Client: How does a small helical binder grip a site that mixes aromatic rings with polar, partly acidic loops? My target is an ABC transporter substrate-binding protein.

Target sequence: MNLTKTKKTTKLFTIILAASLLAGACSNNQSTDSDDTSGQTETPTDDSTTESKTSEKVTLTLLAYDSFTPSPNIFDDFTAQTGINVEISLGGDAGELVTKAGLTSGNPEADVLWGVDNTLLSRATSKNIFTPYATKNLADLDESARKLVPNNEATPVDTGDVCINYDVNWFKQRNLAPPLTLRALTSSNYANLLVVPSPVSSSPGLAFMLATIAEFGQDGWGDYWKSLKQNGTLIVSDWTTAYYTEFSGSSGKGDRPIVVSYGSSPPAEMIFANPRPTTAPTAVAALTCFRQVEFAGILRGTKHEREAQLLIDYLTDIKFQEDLPLTLFVYPANTKANLPEDFVKYSLRPESPLQLDPDLISNNLLFWLDEFTNIVLR

Starting 68-residue minibinder: MLRRSDFSDEFVEAFEEAVEYFRSRLGDPFADEESFERLYRFLVYRFRRLGQMREFRQYFALVYPDRL

Structure prediction before any mutation:
């Protein structure tokens, strides 16, 4: 195969280098200088000739999780509009970010944090790592996400759903209705049909476990999982094994027509398929969806608070928000942002998704994971 | 400079399986530049969901250095 093709290789090169350089070589040597006009008082010389300082531009450090993959030039318009540079620093997973930010609370090593989610929100706020800010776009943000941060401790920047997905044709060919609720999955009609990535080792597995707690309560979710196990549910170590090895509904050869995946998985089937199918081969059972919310926040103690506020506004503006579906495969928090056509057509979003109070999650998560392990290991 | 031995066997096998999945089911990624960009986006999509983007960025640069 000959790879001496066109200039698009240069684009991939740029994308990879930008992400790698931001993760590995962040050197913040820009200094804010104060104009050294000693004796500068509010003298009667009220000369409105406020010389624009030709000092160095401010560079903000945006600390994000390693899975932060926006378009490489997404901050160009921000820099053009404000004169503010943005350097992305990748700091591990979301839990590691909260730990790092907590250790430096009040004297941060970055200006803005991206990627606290609803499972970590209470820990982040209890560590006092954020300065509150009401973005100029606040009224446009998803209402249920805003309610998680009633004092603007952090800003919703995206949402996602973890849902039961199913193989459309598998059920059509057998004249069997697909499962539409979590309760349905325990029916003998669906025996041996479900595959789940483990809550212990995967984010979508964790979200599904939280969905079952939200639906059946703290007293009922354990018995639900015992019923799923008795009904032949297959639990695997990660999402890729669940979706590409065991699930039948992608272009794979798996035997299980029901999988835990994302609300954005049917759109992804349309986006990546070649040839492009006429309709999505998979669908979502909307009543099973657990809502994930991610937040960005201004790190308390930043030397660049006003500039960080401008960045939060940009992260919630239409341009940044419309980048999210095809890069992170999440949904804009800004309700005025347009979705790609495949998301509109194939992404069923419930009005009342399954949710849990972040404080409840924070206080119980380790206990629930231990209980889960005991149930599935016996 | 990173080398193949800096990556776990599990990660490398997941990467190679993802490329083979694409090649066998989603089209020849090496047919033209657009096809390779589709592979790249598919790999990013998959490794984001695995939580292995740090390893992916490093290994992709090692395996496809002419595509940097």
């Amino acid at each position: 195969m000959n790879l001496t093709k066109t200039k698009k290789t240069t684009k991939l090169f740029t994308i990879i280098l930008a992400a790698s350089l931001l993760a590995g070589a962040c050197s913040n040597n820009q200094s804010t200088d104060s104009d050294d006009t000693s004796g500068q008082t509010e003298t009667p010389t009220d000369d409105s000739t406020t010389e624009s300082k030709t000092s160095e531009k401010v560079t903000l450090t945006l600390l994000a999780y390693d899975s932060f993959t926006p378009s490489p030039n997404i901050f160009d318009d921000f820099t053009a509009q404000t004169g503010i540079n943005v350097e992305i620093s990748l700091g591990g997973d979301a839990g590691e970010l909260v730990t790092k930010a907590g250790l430096t609370s009040g004297n941060p090593e970055a200006d803005v944090l991206w990627g606290v989610d609803n499972t970590l929100l209470s820990r982040a706020t209890s560590k006092n790592i954020f300065t509150p800010y009401a973005t100029k776009n606040l009224a446009d943000l998803d209402e249920s996400a805003r309610k998680l941060v009633p004092n603007n401790e952090a800003t919703p920047v995206d949402t996602g759903d973890v849902c039961i997905n199913y193989d459309v044709n598998w059920f059509k060919q057998r004249n069997l209705a697909p499962p539409l609720t979590l309760r349905a999955l325990t029916s003998s009609n669906y025996a041996n049909l479900l595959v789940v990535p483990s809550p212990v080792s995967s984010s979508p597995g964790l979200a599904f476990m939280l969905a079952t707690i939200a639906e059946f309560g703290q007293d009922g979710w354990g018995d639900y999982w015992k019923s799923l196990k008795q009904n032949g549910t297959l639990i695997v170590s990660d999402w890729t094994t669940a979706y590409y090895t065991e699930f039948s509904g992608s272009s794979g050869k798996g035997d299980r027509p029901i999988v835990v995946s994302y609300g954005s998985s049917p759109p992804a089937e349309m986006i990546f398929a070649n040839p492009r199918p006429t309709t999505a081969p998979t669908a979502v059972a909307a009543l099973t969806c657990f809502r994930q919310v991610e937040f960005a926040g201004i790190l308390r103690g930043t030397k660049h608070e006003r500039e960080a506020q401008l960045l939060i506004d940009y992260l919630t503006d239409i341009k940044f928000q419309e980048d999210l579906p095809l890069t992170l495969f999440v949904y804009p928090a800004n309700t005025k942002a347009n979705l790609p056509e495949d998301f509109v057509k194939y992404s069923l979003r419930p009005e009342s998704p399954l949710q849990l109070d972040p404080d409840l999650i924070s206080n119980n998560l380790l206990f629930w994971l231990d209980e889960f392990t005991n149930i599935v290991l016996r | 400079m990173l080398r193949r031995s800096d990556f776990s066997d599990e990660f490398v096998e997941a990467f190679e399986e993802a490329v083979e999945y694409f090649r066998s089911r989603l089209g020849d990624p090496f047919a033209d530049e657009e096809s390779f960009e589709r592979l790249y986006r598919f790999l990013v999509y998959r490794f984001r969901r695995l939580g292995q983007m740090r390893e992916f960025r490093q290994y992709f640069a090692l395996v496809y250095p002419d595509r940097l």

Consultant: It has to cover the rings while finding partners for the polar groups. Every structure here is a computed model, and every binding outcome a prediction, not a measurement. Each candidate is compared with the parent, the best design so far.

Client: Take L26Y, R48L and R49K. Binder Leu26 touches target Ala273, Arg48 hydrogen-bonds to target Ser67, Thr69 and Leu328, and Arg49 lies against target Trp239 and Tyr262, bonding to Ser264 and Ser265.

Consultant: This candidate is predicted to bind far more weakly, with no reliable placement. Replacing both arginines may sacrifice too much hydrogen bonding.

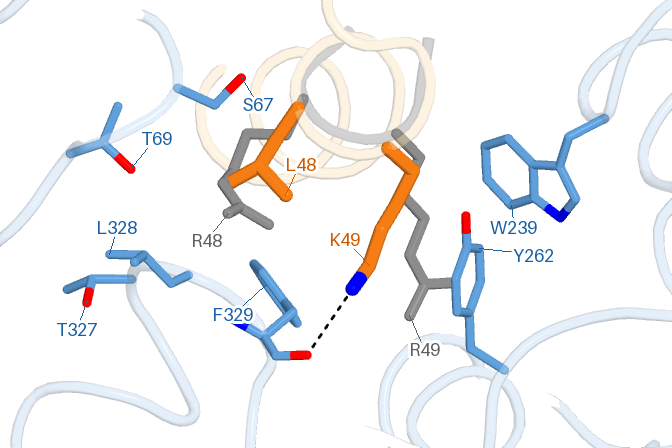
R49K and R48L near target Ser67, Trp239 and Tyr262, with old side chains gray, new ones orange and target residues blue. Each close-up shows one of several predicted models, with close polar atoms joined by dashes; the text counts only contacts that most of the models share.

Client: What about A31S, F36I and R54K? Only binder Arg54 has a steady contact, a salt bridge to target Asp66.

Consultant: Computed binding drops sharply, and the model finds no convincing pose. Lysine keeps the charge, so the cause might be its geometry or a disturbed binder fold.

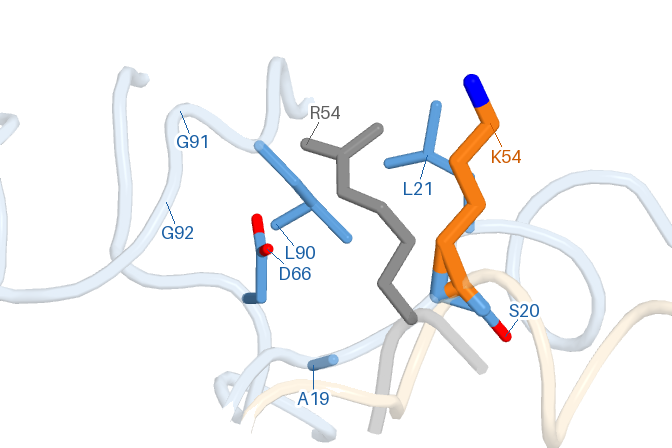
R54K near target Asp66 and Leu90.

Client: And Y21F with R48L and R49K? Binder Tyr21 rests on target Tyr244 and hydrogen-bonds to Ser251.

Consultant: The combination is computed to be strongly unfavorable, again without a dependable pose. Both failures involving these arginines replace them together, which makes the pair suspect in this parent.

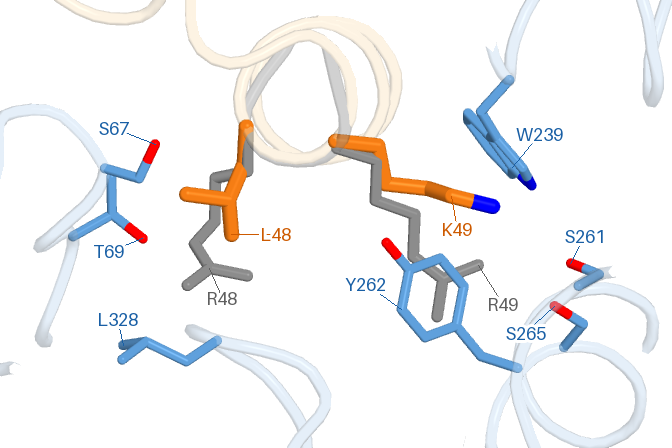
R48L and R49K, overlaid on the earlier pose, near target Ser67, Trp239 and Tyr262.

Client: Suppose L26Y and R48L come with L50A. Binder Leu50 sits against target Asp238.

Consultant: Computed binding goes up, and this becomes the parent. In a shifted pose, binder Tyr26 covers target Phe272 as well as Ala273. Leu48 keeps the contact with target Leu328 and a main-chain bond to Ser67, while Ala50 only grazes target Trp239 and Thr240. Added aromatic packing and less grease beside an aspartate may both help.

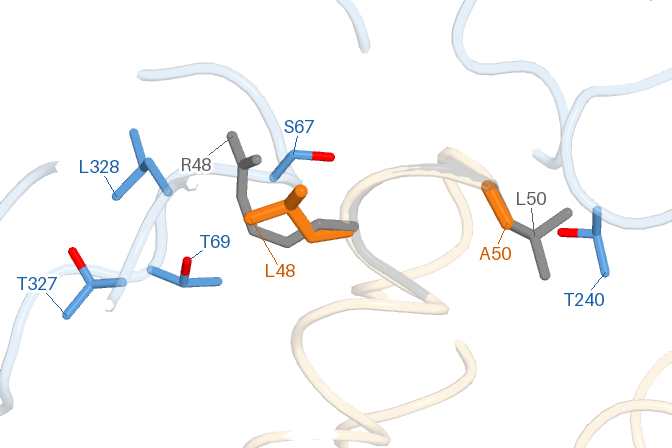
R48L and L50A near target Ser67, Thr240 and Leu328, with the old binder overlaid on the new pose.

Client: How do L2V, R57N and Q58R fare? Of these, only binder Arg57 engages the target, bonding to the backbone of Asp66 and Phe68.

Consultant: They are computed to be very unfavorable. Binder Asn57 hardly reaches target Asp66, Arg54 loses its packing there, and the other new residues make no lasting contact. Asparagine is probably too short for this job.

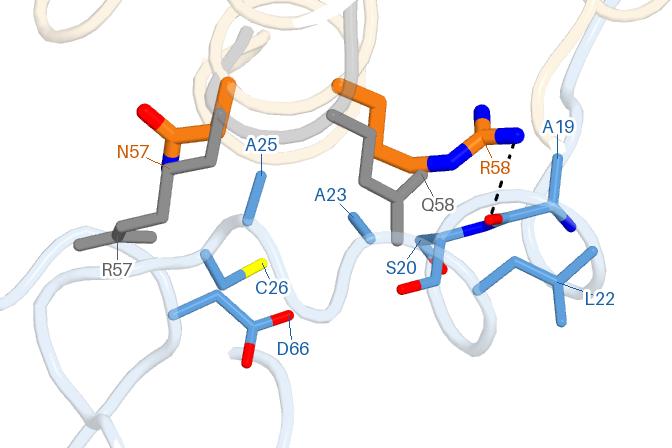
R57N and Q58R near target Cys26 and Asp66.

Client: Consider A14Q and V44E. Binder Ala14 has no steady partner, and Val44 touches target Thr69.

Consultant: This candidate is predicted to bind more tightly, so both substitutions carry forward. Binder Gln14 reaches target Thr240, and Glu44 still meets Thr69. As the pose adjusts, binder Arg49 gains a main-chain bond to target Tyr262 and loses its bond to Ser265. Glutamine's reach plausibly helps, though its share is uncertain.

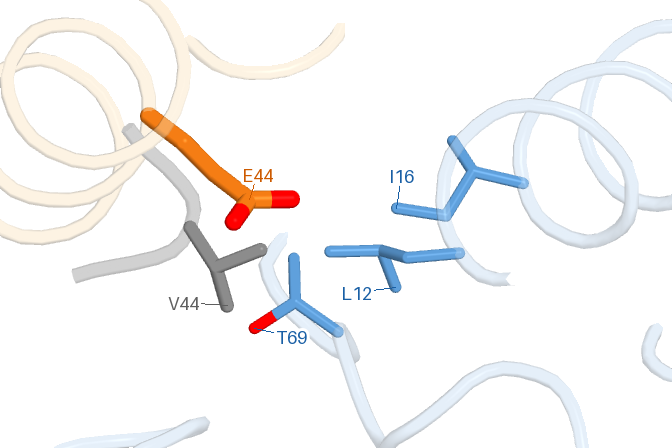
V44E near target Ile16 and Thr69.

Client: What of E37T and R49W? Binder Glu37 has no regular contact, while Arg49 lies against target Trp239 and Tyr262.

Consultant: Computed binding falls steeply, with no trustworthy pose. A rigid indole may not fit where a flexible, charged chain does.

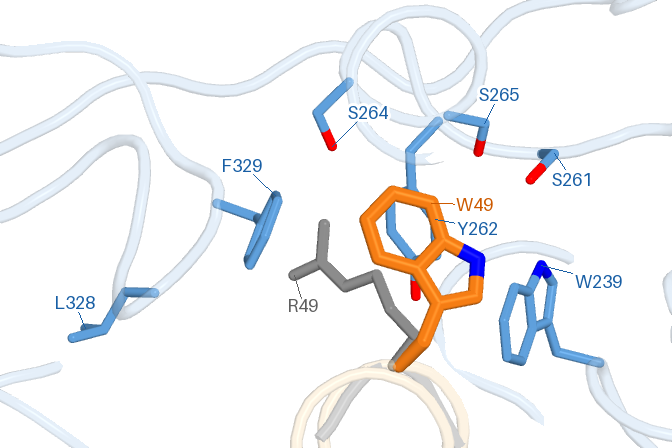
R49W, overlaid on the earlier pose, near target Trp239, Tyr262 and Phe329.

Client: Then Y21L and Y45L? Binder Tyr21 contacts target Tyr244 and Ser250, and Tyr45 nestles against target Ala268, Phe272 and Phe329.

Consultant: The pair is predicted to bind much more weakly. The binder docks differently, with Leu21 on target Phe367 and Leu45 on target Val200, Leu369 and Asp370. The original site seems to need at least one of these rings.

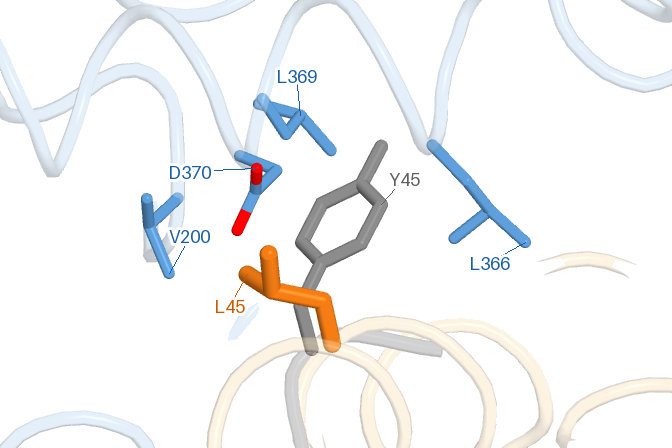
Y45L near target Val200, Leu369 and Asp370, with the old binder overlaid on the new pose.

Client: Take Y45M, R49Y and L68I. Binder Tyr45 and Arg49 face the target's aromatic cluster, and Leu68 has no steady contact.

Consultant: Computed binding goes far down, and the placement is uncertain. Losing the ring at 45 or crowding position 49 could explain it.

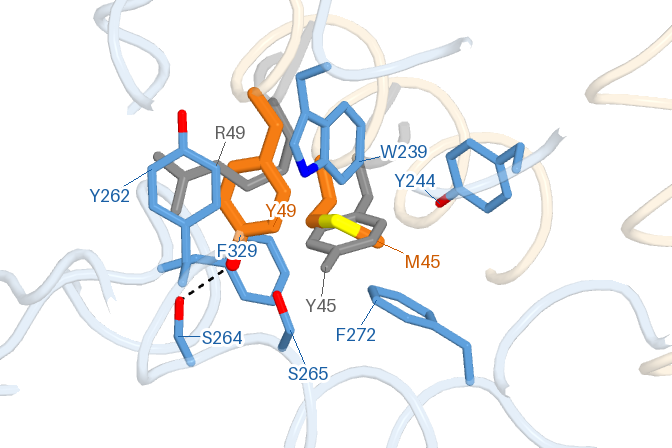
R49Y and Y45M near target Trp239, Tyr262 and Phe272.

Client: And Y45H, R46I and R57I? Besides Tyr45, that replaces binder Arg46, on target Tyr244, and Arg57, bonded to the target's Asp66 backbone.

Consultant: These are computed to be highly unfavorable, leaving no credible pose. Histidine is smaller and more polar than tyrosine, and isoleucine's side chain cannot hydrogen-bond; either could matter.

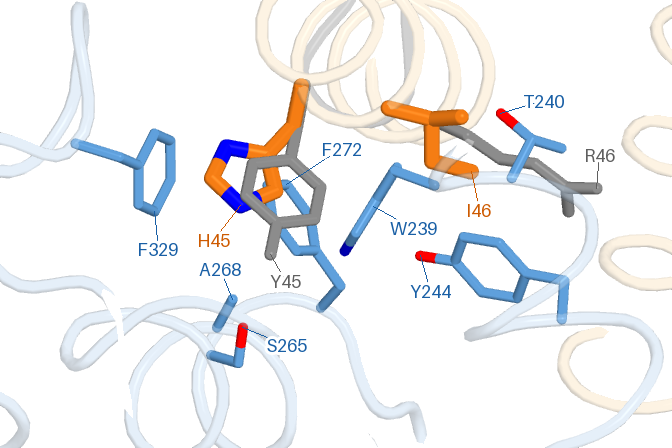
Y45H and R46I, overlaid on the earlier pose, near target Tyr244, Phe272 and Phe329.

Client: What about phenylalanines, with Y26F, Y45F and R49F? Binder Tyr26 lies along target Phe272, Ala273 and Asn274, and the others face the cluster.

Consultant: Predicted binding is far weaker, with no settled pose. A ring at 49 is again suspect, although the lost tyrosine hydroxyls may contribute.

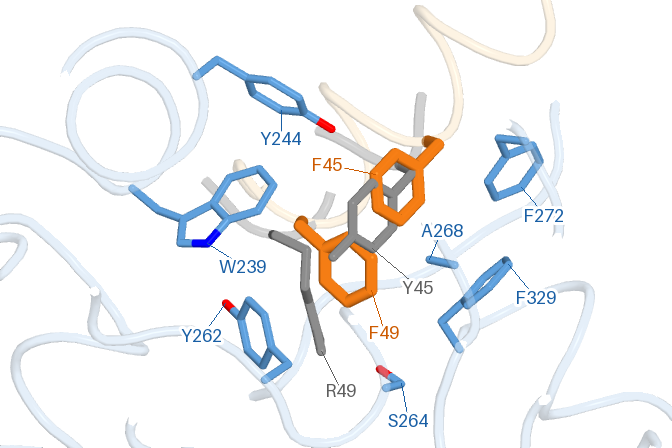
R49F and Y45F near target Trp239, Tyr262 and Phe272.

Client: Consider Y21F, R49K and E55D. Binder Tyr21 bonds to the target's Ser250 backbone, Arg49 meets target Trp239 and Tyr262, and Glu55 has no steady partner.

Consultant: Computed binding goes up, making this the parent. Binder Phe21 packs against target Tyr244, Ser250 and Ser251 without that bond, and Asp55 stays unengaged. Lys49 keeps the aromatic contacts, adds target Phe329, and bonds to the backbone of Leu328 and Phe329, whose carbonyls likely suit its amine. Y21F and R49K fare badly with R48L in the starting design, so the intervening substitutions or Asp55 apparently change what fits.

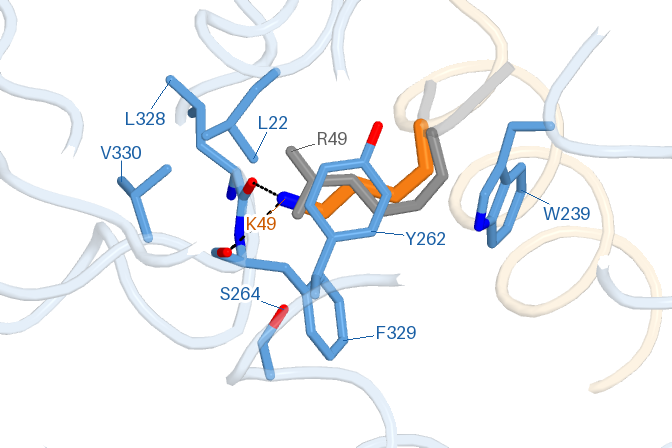
R49K near target Trp239, Tyr262, Leu328 and Phe329.

Client: How about Q14L and R38W? In this parent, binder Gln14 hydrogen-bonds to target Asp238 and touches Thr240, while Arg38 touches target Asn274.

Consultant: That candidate is predicted to bind more weakly. Binder Trp38 packs against target Phe272 and bonds to its backbone, but Leu14 only brushes target Thr240. Losing glutamine's bond may outweigh the new contact.

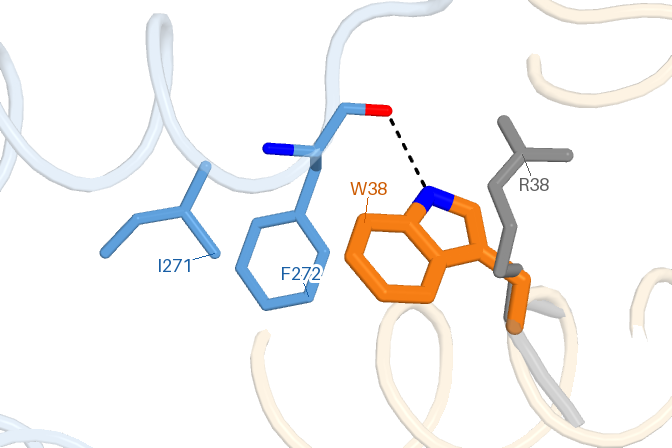
R38W near target Ile271 and Phe272, with the old binder overlaid on the new pose.

Client: And Y26D, Y45E and R46W? Binder Tyr26 and Tyr45 both touch target Phe272, and Arg46 rests on target Tyr244.

Consultant: Computed binding plunges, and no clear pose emerges. Carboxylates probably make poor replacements for rings against this nonpolar surface.

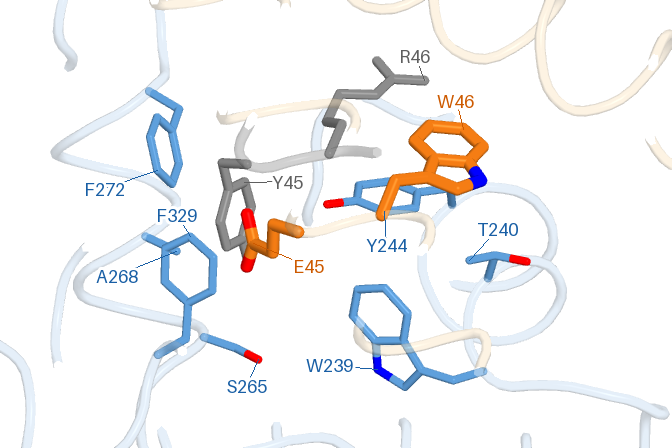
Y45E and R46W near target Tyr244, Phe272 and Phe329.

Client: What about Q14A, L48R and P65G? Binder Gln14 holds target Asp238, Leu48 touches target Ser67 and Leu328, and Pro65 has no steady contact.

Consultant: The set is computed to be unfavorable. Binder Arg48 keeps those contacts and bonds to the target's Leu328 backbone, but Lys49 loses its bond there, hinting at competition. Ala14 and Gly65 have no lasting partners, so glutamine's absence may also count.

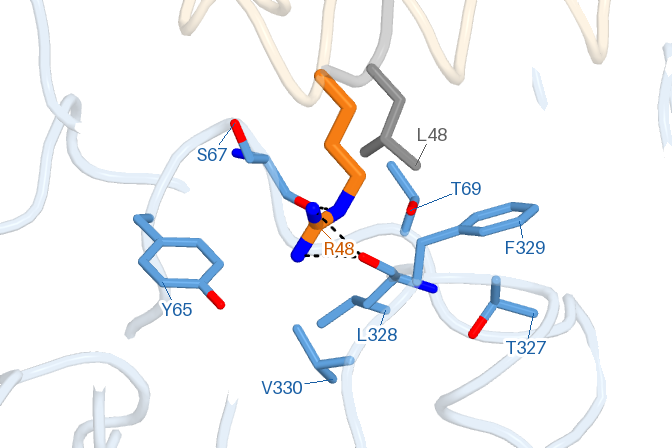
L48R near target Ser67, Leu328 and Phe329.

Client: Which design is best overall?

Consultant: The one carrying A14Q, Y21F, L26Y, V44E, R48L, R49K, L50A and E55D. It is predicted to bind far more tightly than the starting design, with a confidently modeled interface.

Final sequence: MLRRSDFSDEFVEQFEEAVEFFRSRYGDPFADEESFERLYRFLEYRFLKAGQMRDFRQYFALVYPDRL

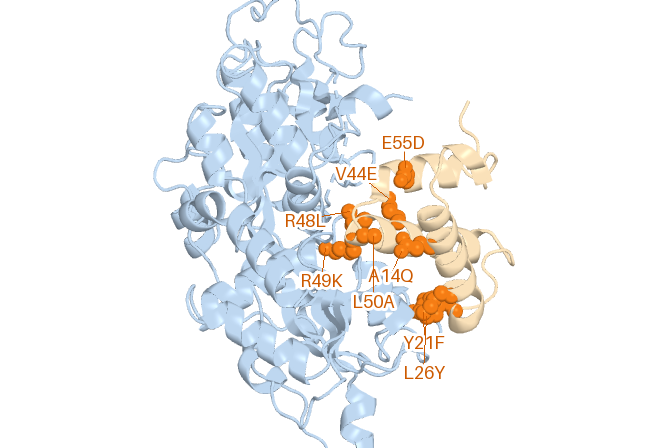
The final complex, with the target pale blue, the binder pale orange and substituted side chains as orange spheres.

Client: So what does this target want from a binder?

Consultant: The predictions favor rings at binder positions 21, 26, 42 and 45, covering target Tyr244, Phe272 and Phe329. They favor a slender cation at 49, against target Trp239 and Tyr262, with lysine and a neighboring Leu48 in the best design. Around that core, binder Gln14 bonds to target Asp238, Arg25 to the target's Ser250 and Ser251 backbone, and Arg54 and Arg57 to target Asp66. They disfavor rings at 49, replacing Tyr45, and stripping the polar reach from 14 or 57. Since substitutions always come in groups here, each preference remains an inference.